A nanobody against a bacterial winged helix-turn-helix protein

The target is a winged helix-turn-helix domain-containing protein from bacteria.

Target sequence: MPNLVFTPVPHGTVYDAKILSFCYYQAHKVSEIAEYLGVSDSTYFRKQVLENLAENQYLERSKVLRAVYYKTNPKMVRIQ

Starting nanobody, numbered sequentially along the chain: QVQLVESGGGLVQPGGRLRLSCAASGFTSGIWFMQWYRQSPGTERELVAAIRIRYGDADYGDSVKGRFTISRDNAKTTVYLEMNSLKPEDTATYYCSARVSFENYWGRGTQVTVSS

A model of the two together, with the target as the first chain:
């Protein structure tokens, strides 16, 4: 996973850097991101962490069949 | 220029098999899904199968699970749809799609007709 540099996310969390690095090369399901971080797949996590990153254009959200996926927007980050 | 080209459609009897191909060209890095959709007259376009290009793992619509298989070549520029145990209700135009950052790209489609 790459080390990334990015502008601090409005209302961001301590998880932002790890999420953006984890999702940089491939889209991941919400459950995969939660497992990687060691957190519960909760309404808080989906709404306040992931959707916040997506609303600020750091993540791209897509629903594919039965799951929601996120991928890091390469225009919003630089590889260090 | 970005291009998706489907091939392999045709007329087949019930219980038969077909293999569709979709060749992707002109894409820079960053395809995260390739997908097969289908549409028959009077219906909405239905997502049939999706594959994460980097990982090669797949998921399927319920109507085709167990009968259809999506896969990719080693170069990750072509995806396939192996269709087994075909039924008349599988008759449709099949479209290849590629998901790239904020955009979907579509092929022109290939016709599959399952009829006795």

All structures and binding effects described here are computed, and none has been measured.

The first round makes the substitution S101N in CDR3, and computed binding holds about level. Ser101 only grazes the target's Glu60 and Pro74. The longer asparagine rests against Pro74, but its amide finds no hydrogen-bonding partner, which may be why the closer fit earns nothing. The starting design remains the template, the best design so far and the basis for the next round.

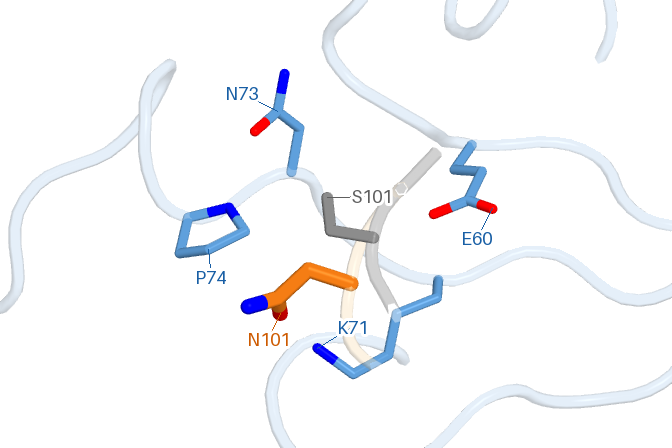
S101N near target residues Glu60, Lys71, Asn73 and Pro74, with the old side chain gray, the new one orange and the target blue. In every panel, a dashed line is a polar contact in that particular model; a bond that most other predictions lack is treated as absent in the text.

Round two combines R52N, Y55R and D59Y in CDR2. Computed binding goes down sharply, and the variant is set aside. In the template, Arg52 lies against the target's Gln26 and Tyr69, hydrogen-bonds to the backbone of Ala27 and forms a salt bridge with Glu32. Tyr55 meets the target's Gln26 and His28, while Asp59 touches its Leu65 and pairs with Arg66. The variant cannot be placed reliably on the target. It lacks the charges for both salt bridges, but the loss cannot be assigned to any one substitution.

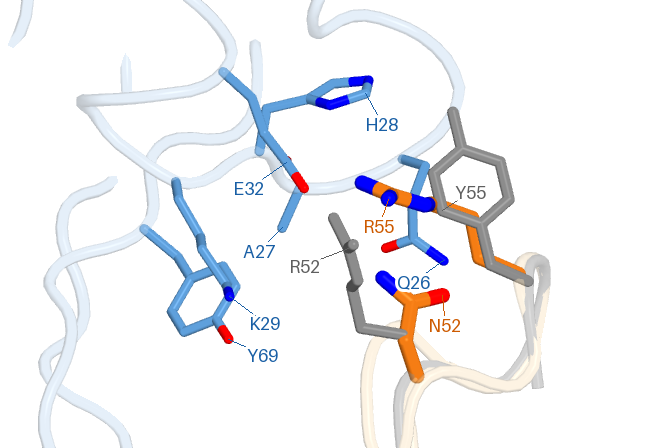
R52N and Y55R, overlaid on the template's pose, near target residues Gln26, Ala27, His28, Lys29, Glu32 and Tyr69.

With R52H alone, in round three, computed binding also goes far down. No dependable binding geometry emerges, and the template keeps Arg52. Histidine is shorter than arginine and mostly uncharged at neutral pH, so it probably cannot both pair with the target's Glu32 and reach the Ala27 backbone.

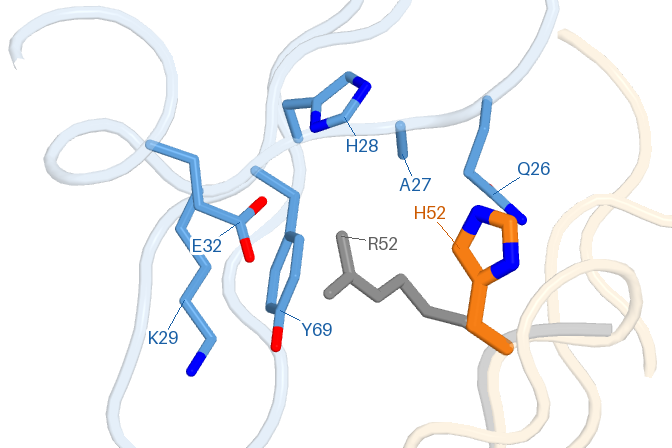
R52H, overlaid on the template's pose, near target residues Gln26, Ala27, His28, Lys29, Glu32 and Tyr69.

Round four, Y55H, leaves computed binding essentially unchanged. Tyr55 packs against the target's Gln26 and His28 and hydrogen-bonds to the latter, whereas histidine merely brushes Gln26 and Glu32. The tyrosine stays, although its contacts appear to be worth little. A hydrogen bond seen in a model need not add much, since water can often satisfy the same groups.

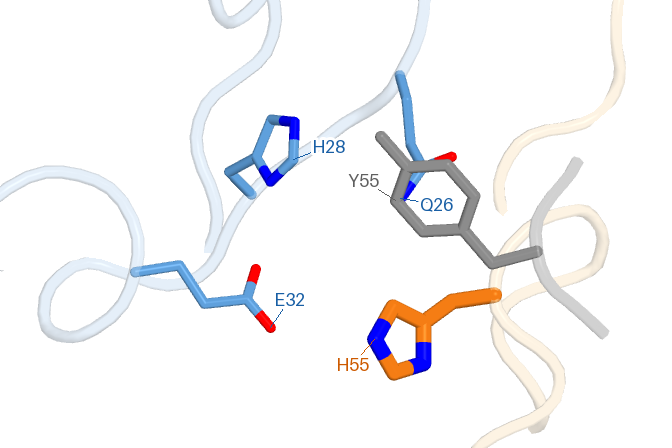
Y55H beside target residues Gln26, His28 and Glu32.

Round five brings together R52Y, D59E and F102A, and computed binding goes down steeply. The template's Phe102, in CDR3, packs against the target's Glu60 and Asn73 and makes a backbone hydrogen bond to Glu60. Alanine removes that ring, glutamate lengthens the binder's partner for Arg66, and tyrosine cannot supply the charge of Arg52. The model finds no convincing complex in which to separate these effects, and none of the three is kept.

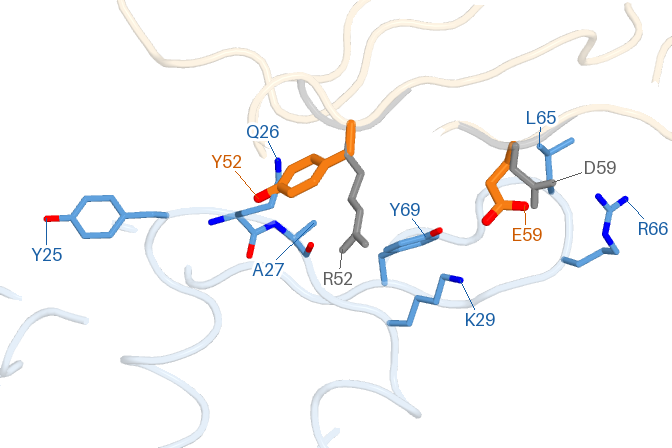
R52Y and D59E, overlaid on the template's pose, near target residues Tyr25, Gln26, Ala27, Lys29, Leu65, Arg66 and Tyr69.

In round six, R52Y, R54Q and F102K send computed binding far down and are discarded. Arg54, in CDR2, ordinarily rests on the target's Gln26. This variant removes both neighboring arginines and puts a flexible cation in place of the Phe102 ring. Its placement is uncertain, so the contacts of the new residues are unknown.

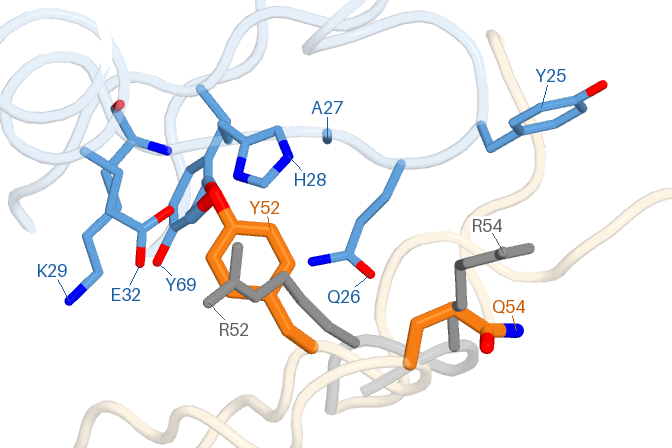
R52Y and R54Q with target residues Tyr25, Gln26, Ala27, His28, Lys29, Glu32 and Tyr69.

Round seven changes CDR2 with R52S, R54L and Y55L. Computed binding goes down by a wide margin, no reliable complex forms, and the template stands. All three original residues touch the target's Gln26. Serine is short and neutral, and leucine side chains cannot hydrogen-bond, so the loop probably suits this polar patch poorly. The loss of Arg52 could be explanation enough.

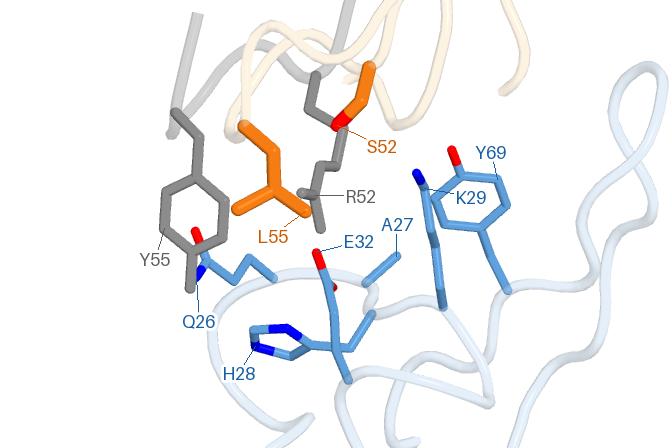
R52S and Y55L with target residues Gln26, Ala27, His28, Lys29, Glu32 and Tyr69.

Computed binding goes up with R99K, the CDR3 substitution of round eight. Arg99 hydrogen-bonds to the target's Ser62, whereas lysine forms a salt bridge with Glu60 on the same strand. Both side chains are positive, so the gain probably comes from where the charge sits: the compact amino group meets a carboxylate in place of a neutral hydroxyl. This variant becomes the template.

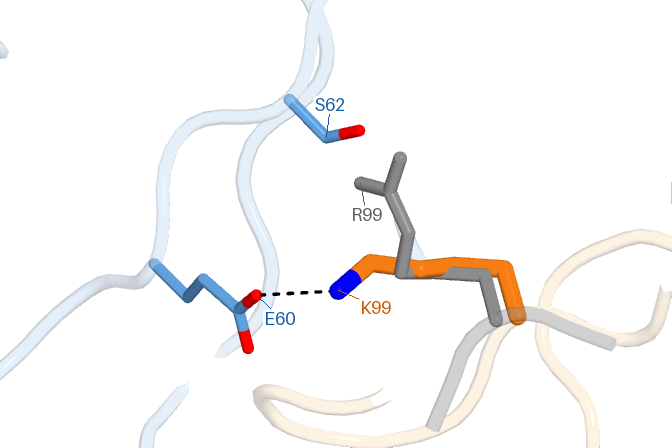
R99K beside target residues Glu60 and Ser62.

Round nine applies F33L, R52W and F102P, and computed binding goes down heavily. Phe33, in CDR1, normally lies against the target's Val64 and Tyr69, and leucine offers them no flat ring. Tryptophan lacks the charge of Arg52, while proline removes the ring at 102 and constrains the backbone. Any of these could contribute to the absence of a credible complex, and all are dropped.

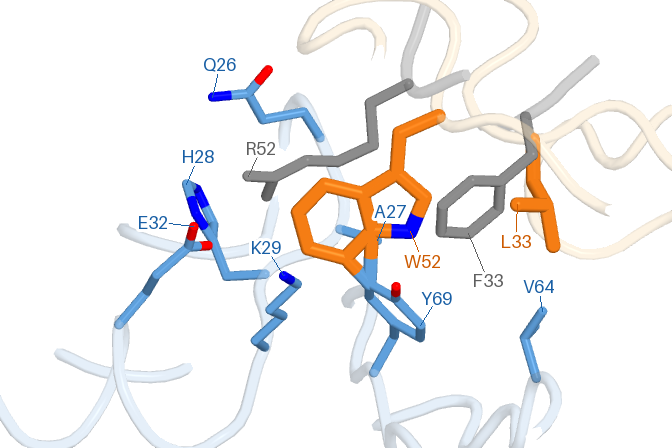
R52W and F33L with target residues Gln26, Ala27, His28, Lys29, Glu32, Val64 and Tyr69.

For W32F in CDR1, round ten, computed binding stays much the same. Trp32 packs against the target's Ala27, Glu60 and Lys71. Phenylalanine keeps Ala27 and Lys71, gives up Glu60 and gains a backbone hydrogen bond to Gln26. The smaller ring seems to be sufficient, though the template retains tryptophan for now.

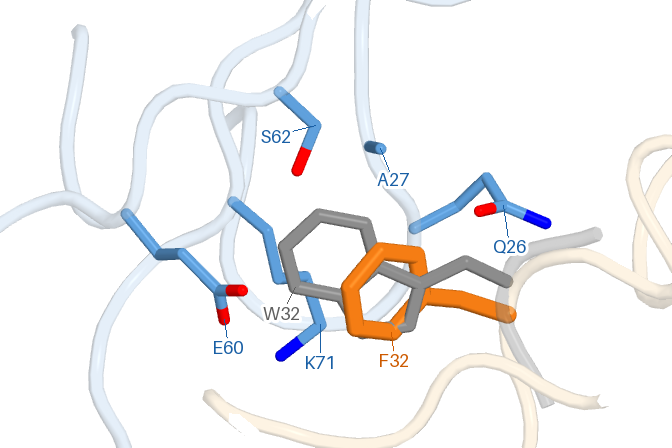
W32F among target residues Gln26, Ala27, Glu60, Ser62 and Lys71.

Round eleven, R54T, makes no real difference to computed binding and is not adopted. Threonine preserves the contact with the target's Gln26 and adds a hydrogen bond to it. Meanwhile the binder's Arg52 comes close to the target's Lys29, a like charge that may offset any gain. Position 54 appears not to need a positive side chain.

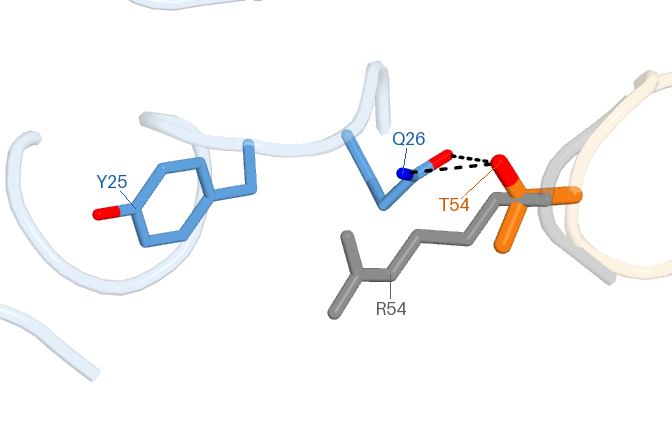
R54T beside target residues Tyr25 and Gln26.

When round twelve joins W32F, R54K and K99L, computed binding goes down, and the template is retained. Phe32 lies against the target's Gln26 and Lys71, and Lys54 keeps the contact with Gln26. Leu99, however, cannot form the salt bridge to Glu60 and only skims Ser62. Since W32F was neutral alone and position 54 accepted threonine, the lost salt bridge is the likeliest cause, although K99L is not tested separately.

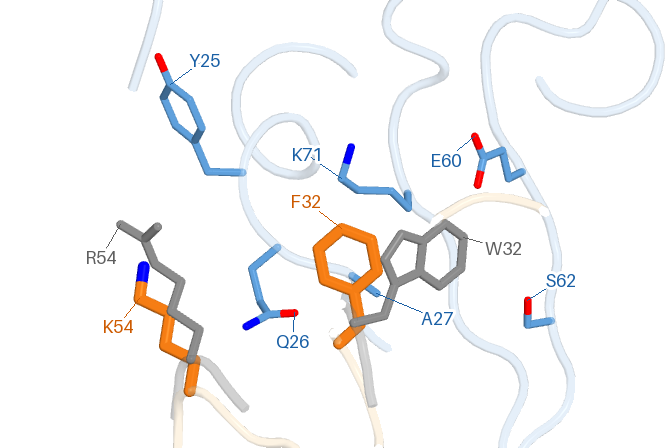
W32F and R54K with target residues Tyr25, Gln26, Ala27, Glu60, Ser62 and Lys71.

Round thirteen introduces R52Y, Y55S and V100H. Computed binding goes far down, and the substitutions are abandoned. Val100, in CDR3, has only a glancing contact with the target's Glu60, and without a trustworthy model of the complex, little can be said of histidine there or of serine at 55. Like every earlier variant with so large a loss, this one lacks Arg52.

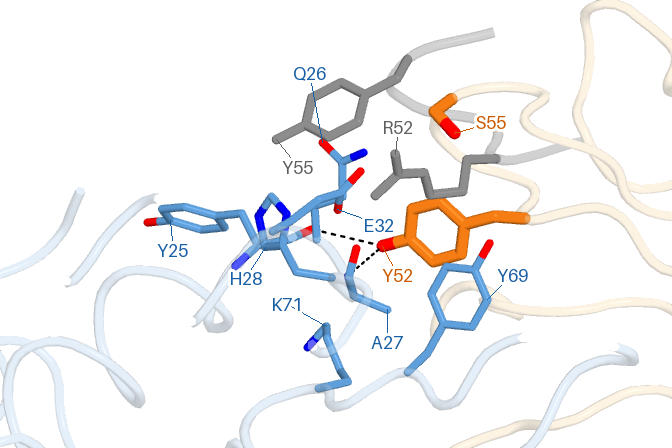
R52Y and Y55S with target residues Tyr25, Gln26, Ala27, His28, Glu32, Tyr69 and Lys71.

Round fourteen makes A50Y in CDR2, and computed binding goes up greatly. Alanine scarcely reaches the target's Val64. Tyrosine packs against Val64, Leu65 and Tyr69 and hydrogen-bonds to Tyr69, apparently filling vacant space with a ring suited to this largely nonpolar patch. The binder's Trp32 also gains contact with the target's Ser62 and Tyr69, and its Leu47 with Val64. These gains seem to outweigh the loss of Arg52's hydrogen bond to Ala27 and of Tyr55's packing. The variant is the new template.

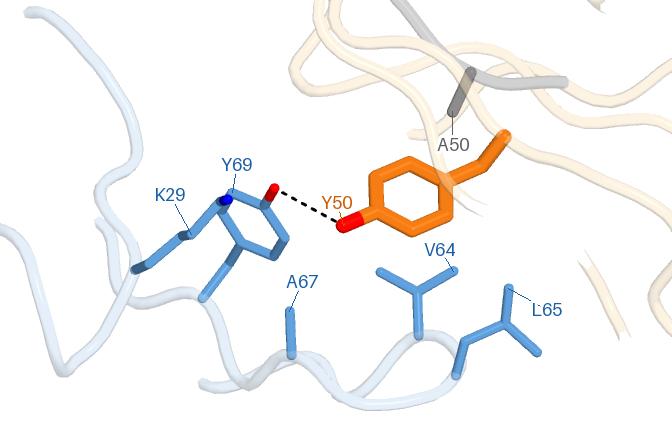
A50Y with target residues Lys29, Val64, Leu65, Ala67 and Tyr69.

With T28I, W32F and Q35F, all in CDR1, round fifteen sees computed binding go up, and all three enter the template. Gln35 hardly meets the target's Val64, whereas Phe35 packs against it. Phe32 covers less of the target than tryptophan did, but keeps Ala27 and Lys71 and makes a backbone hydrogen bond to Gln26. Position 28 has no lasting contact before or after. The binder's Arg52 regains its bond to Ala27 and moves clear of Lys29, while its Asp57 loses a salt bridge to that lysine and its Leu47 leaves Val64. Nonpolar packing by Phe35 is a plausible source of the gain, but no variant isolates it.

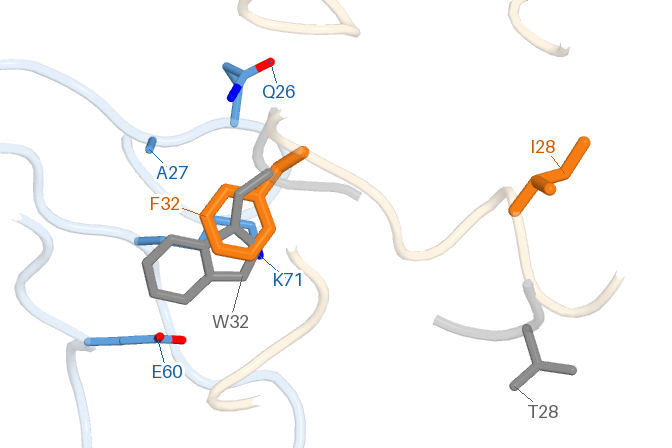
W32F and T28I, with the old binder overlaid on the new pose, near target residues Gln26, Ala27, Glu60 and Lys71.

Round sixteen tests Y50R. Computed binding goes down drastically, no reliable placement is found, and Tyr50 stays. Arginine removes the ring from the target's Val64, Leu65 and Tyr69 and probably brings a charge into a site that cannot compensate it. Even alanine supported a complex here, which suggests that the trouble goes beyond lost packing.

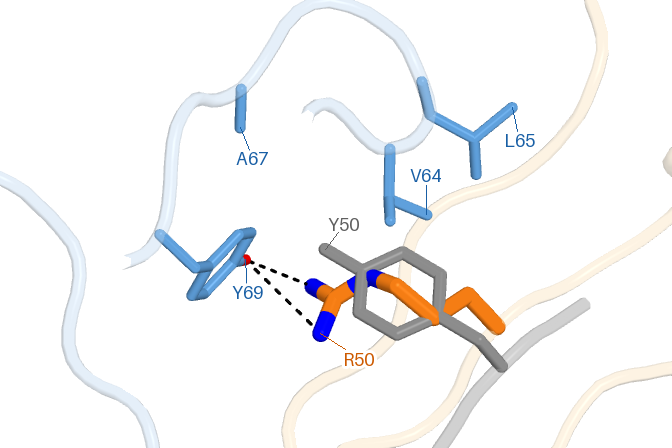
Y50R with target residues Val64, Leu65, Ala67 and Tyr69.

The best design is that of round fifteen, carrying T28I, W32F, Q35F, A50Y and R99K. Its interface is modelled with confidence, and its computed binding is far above that of the start.

Final sequence: QVQLVESGGGLVQPGGRLRLSCAASGFISGIFFMFWYRQSPGTERELVAYIRIRYGDADYGDSVKGRFTISRDNAKTTVYLEMNSLKPEDTATYYCSAKVSFENYWGRGTQVTVSS

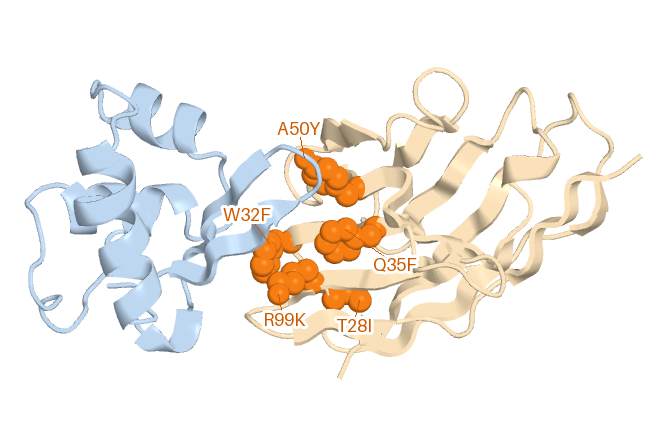
The whole final complex, with the target pale blue, the binder pale orange and the side chains that differ from the start as orange spheres.

The predictions favor a binder that covers the target's Val64, Leu65 and Tyr69 with aromatic rings. Tyrosine at 50 has the clearest support, with phenylalanines at 33 and 35 alongside it. Around this patch, they favor well-placed charges: arginine at 52 for the target's Glu32 and Ala27 backbone, and lysine at 99 for its Glu60. The binder's Asp59 and Asp62 pair with the target's Arg66, and its Phe102 packs against Glu60 and Asn73, though their individual worth is untested. Positions 32, 54, 55 and 101 tolerate some variation. The changes to avoid are replacing Arg52, putting arginine into the nonpolar site at 50 and, less certainly, removing the positive charge at 99.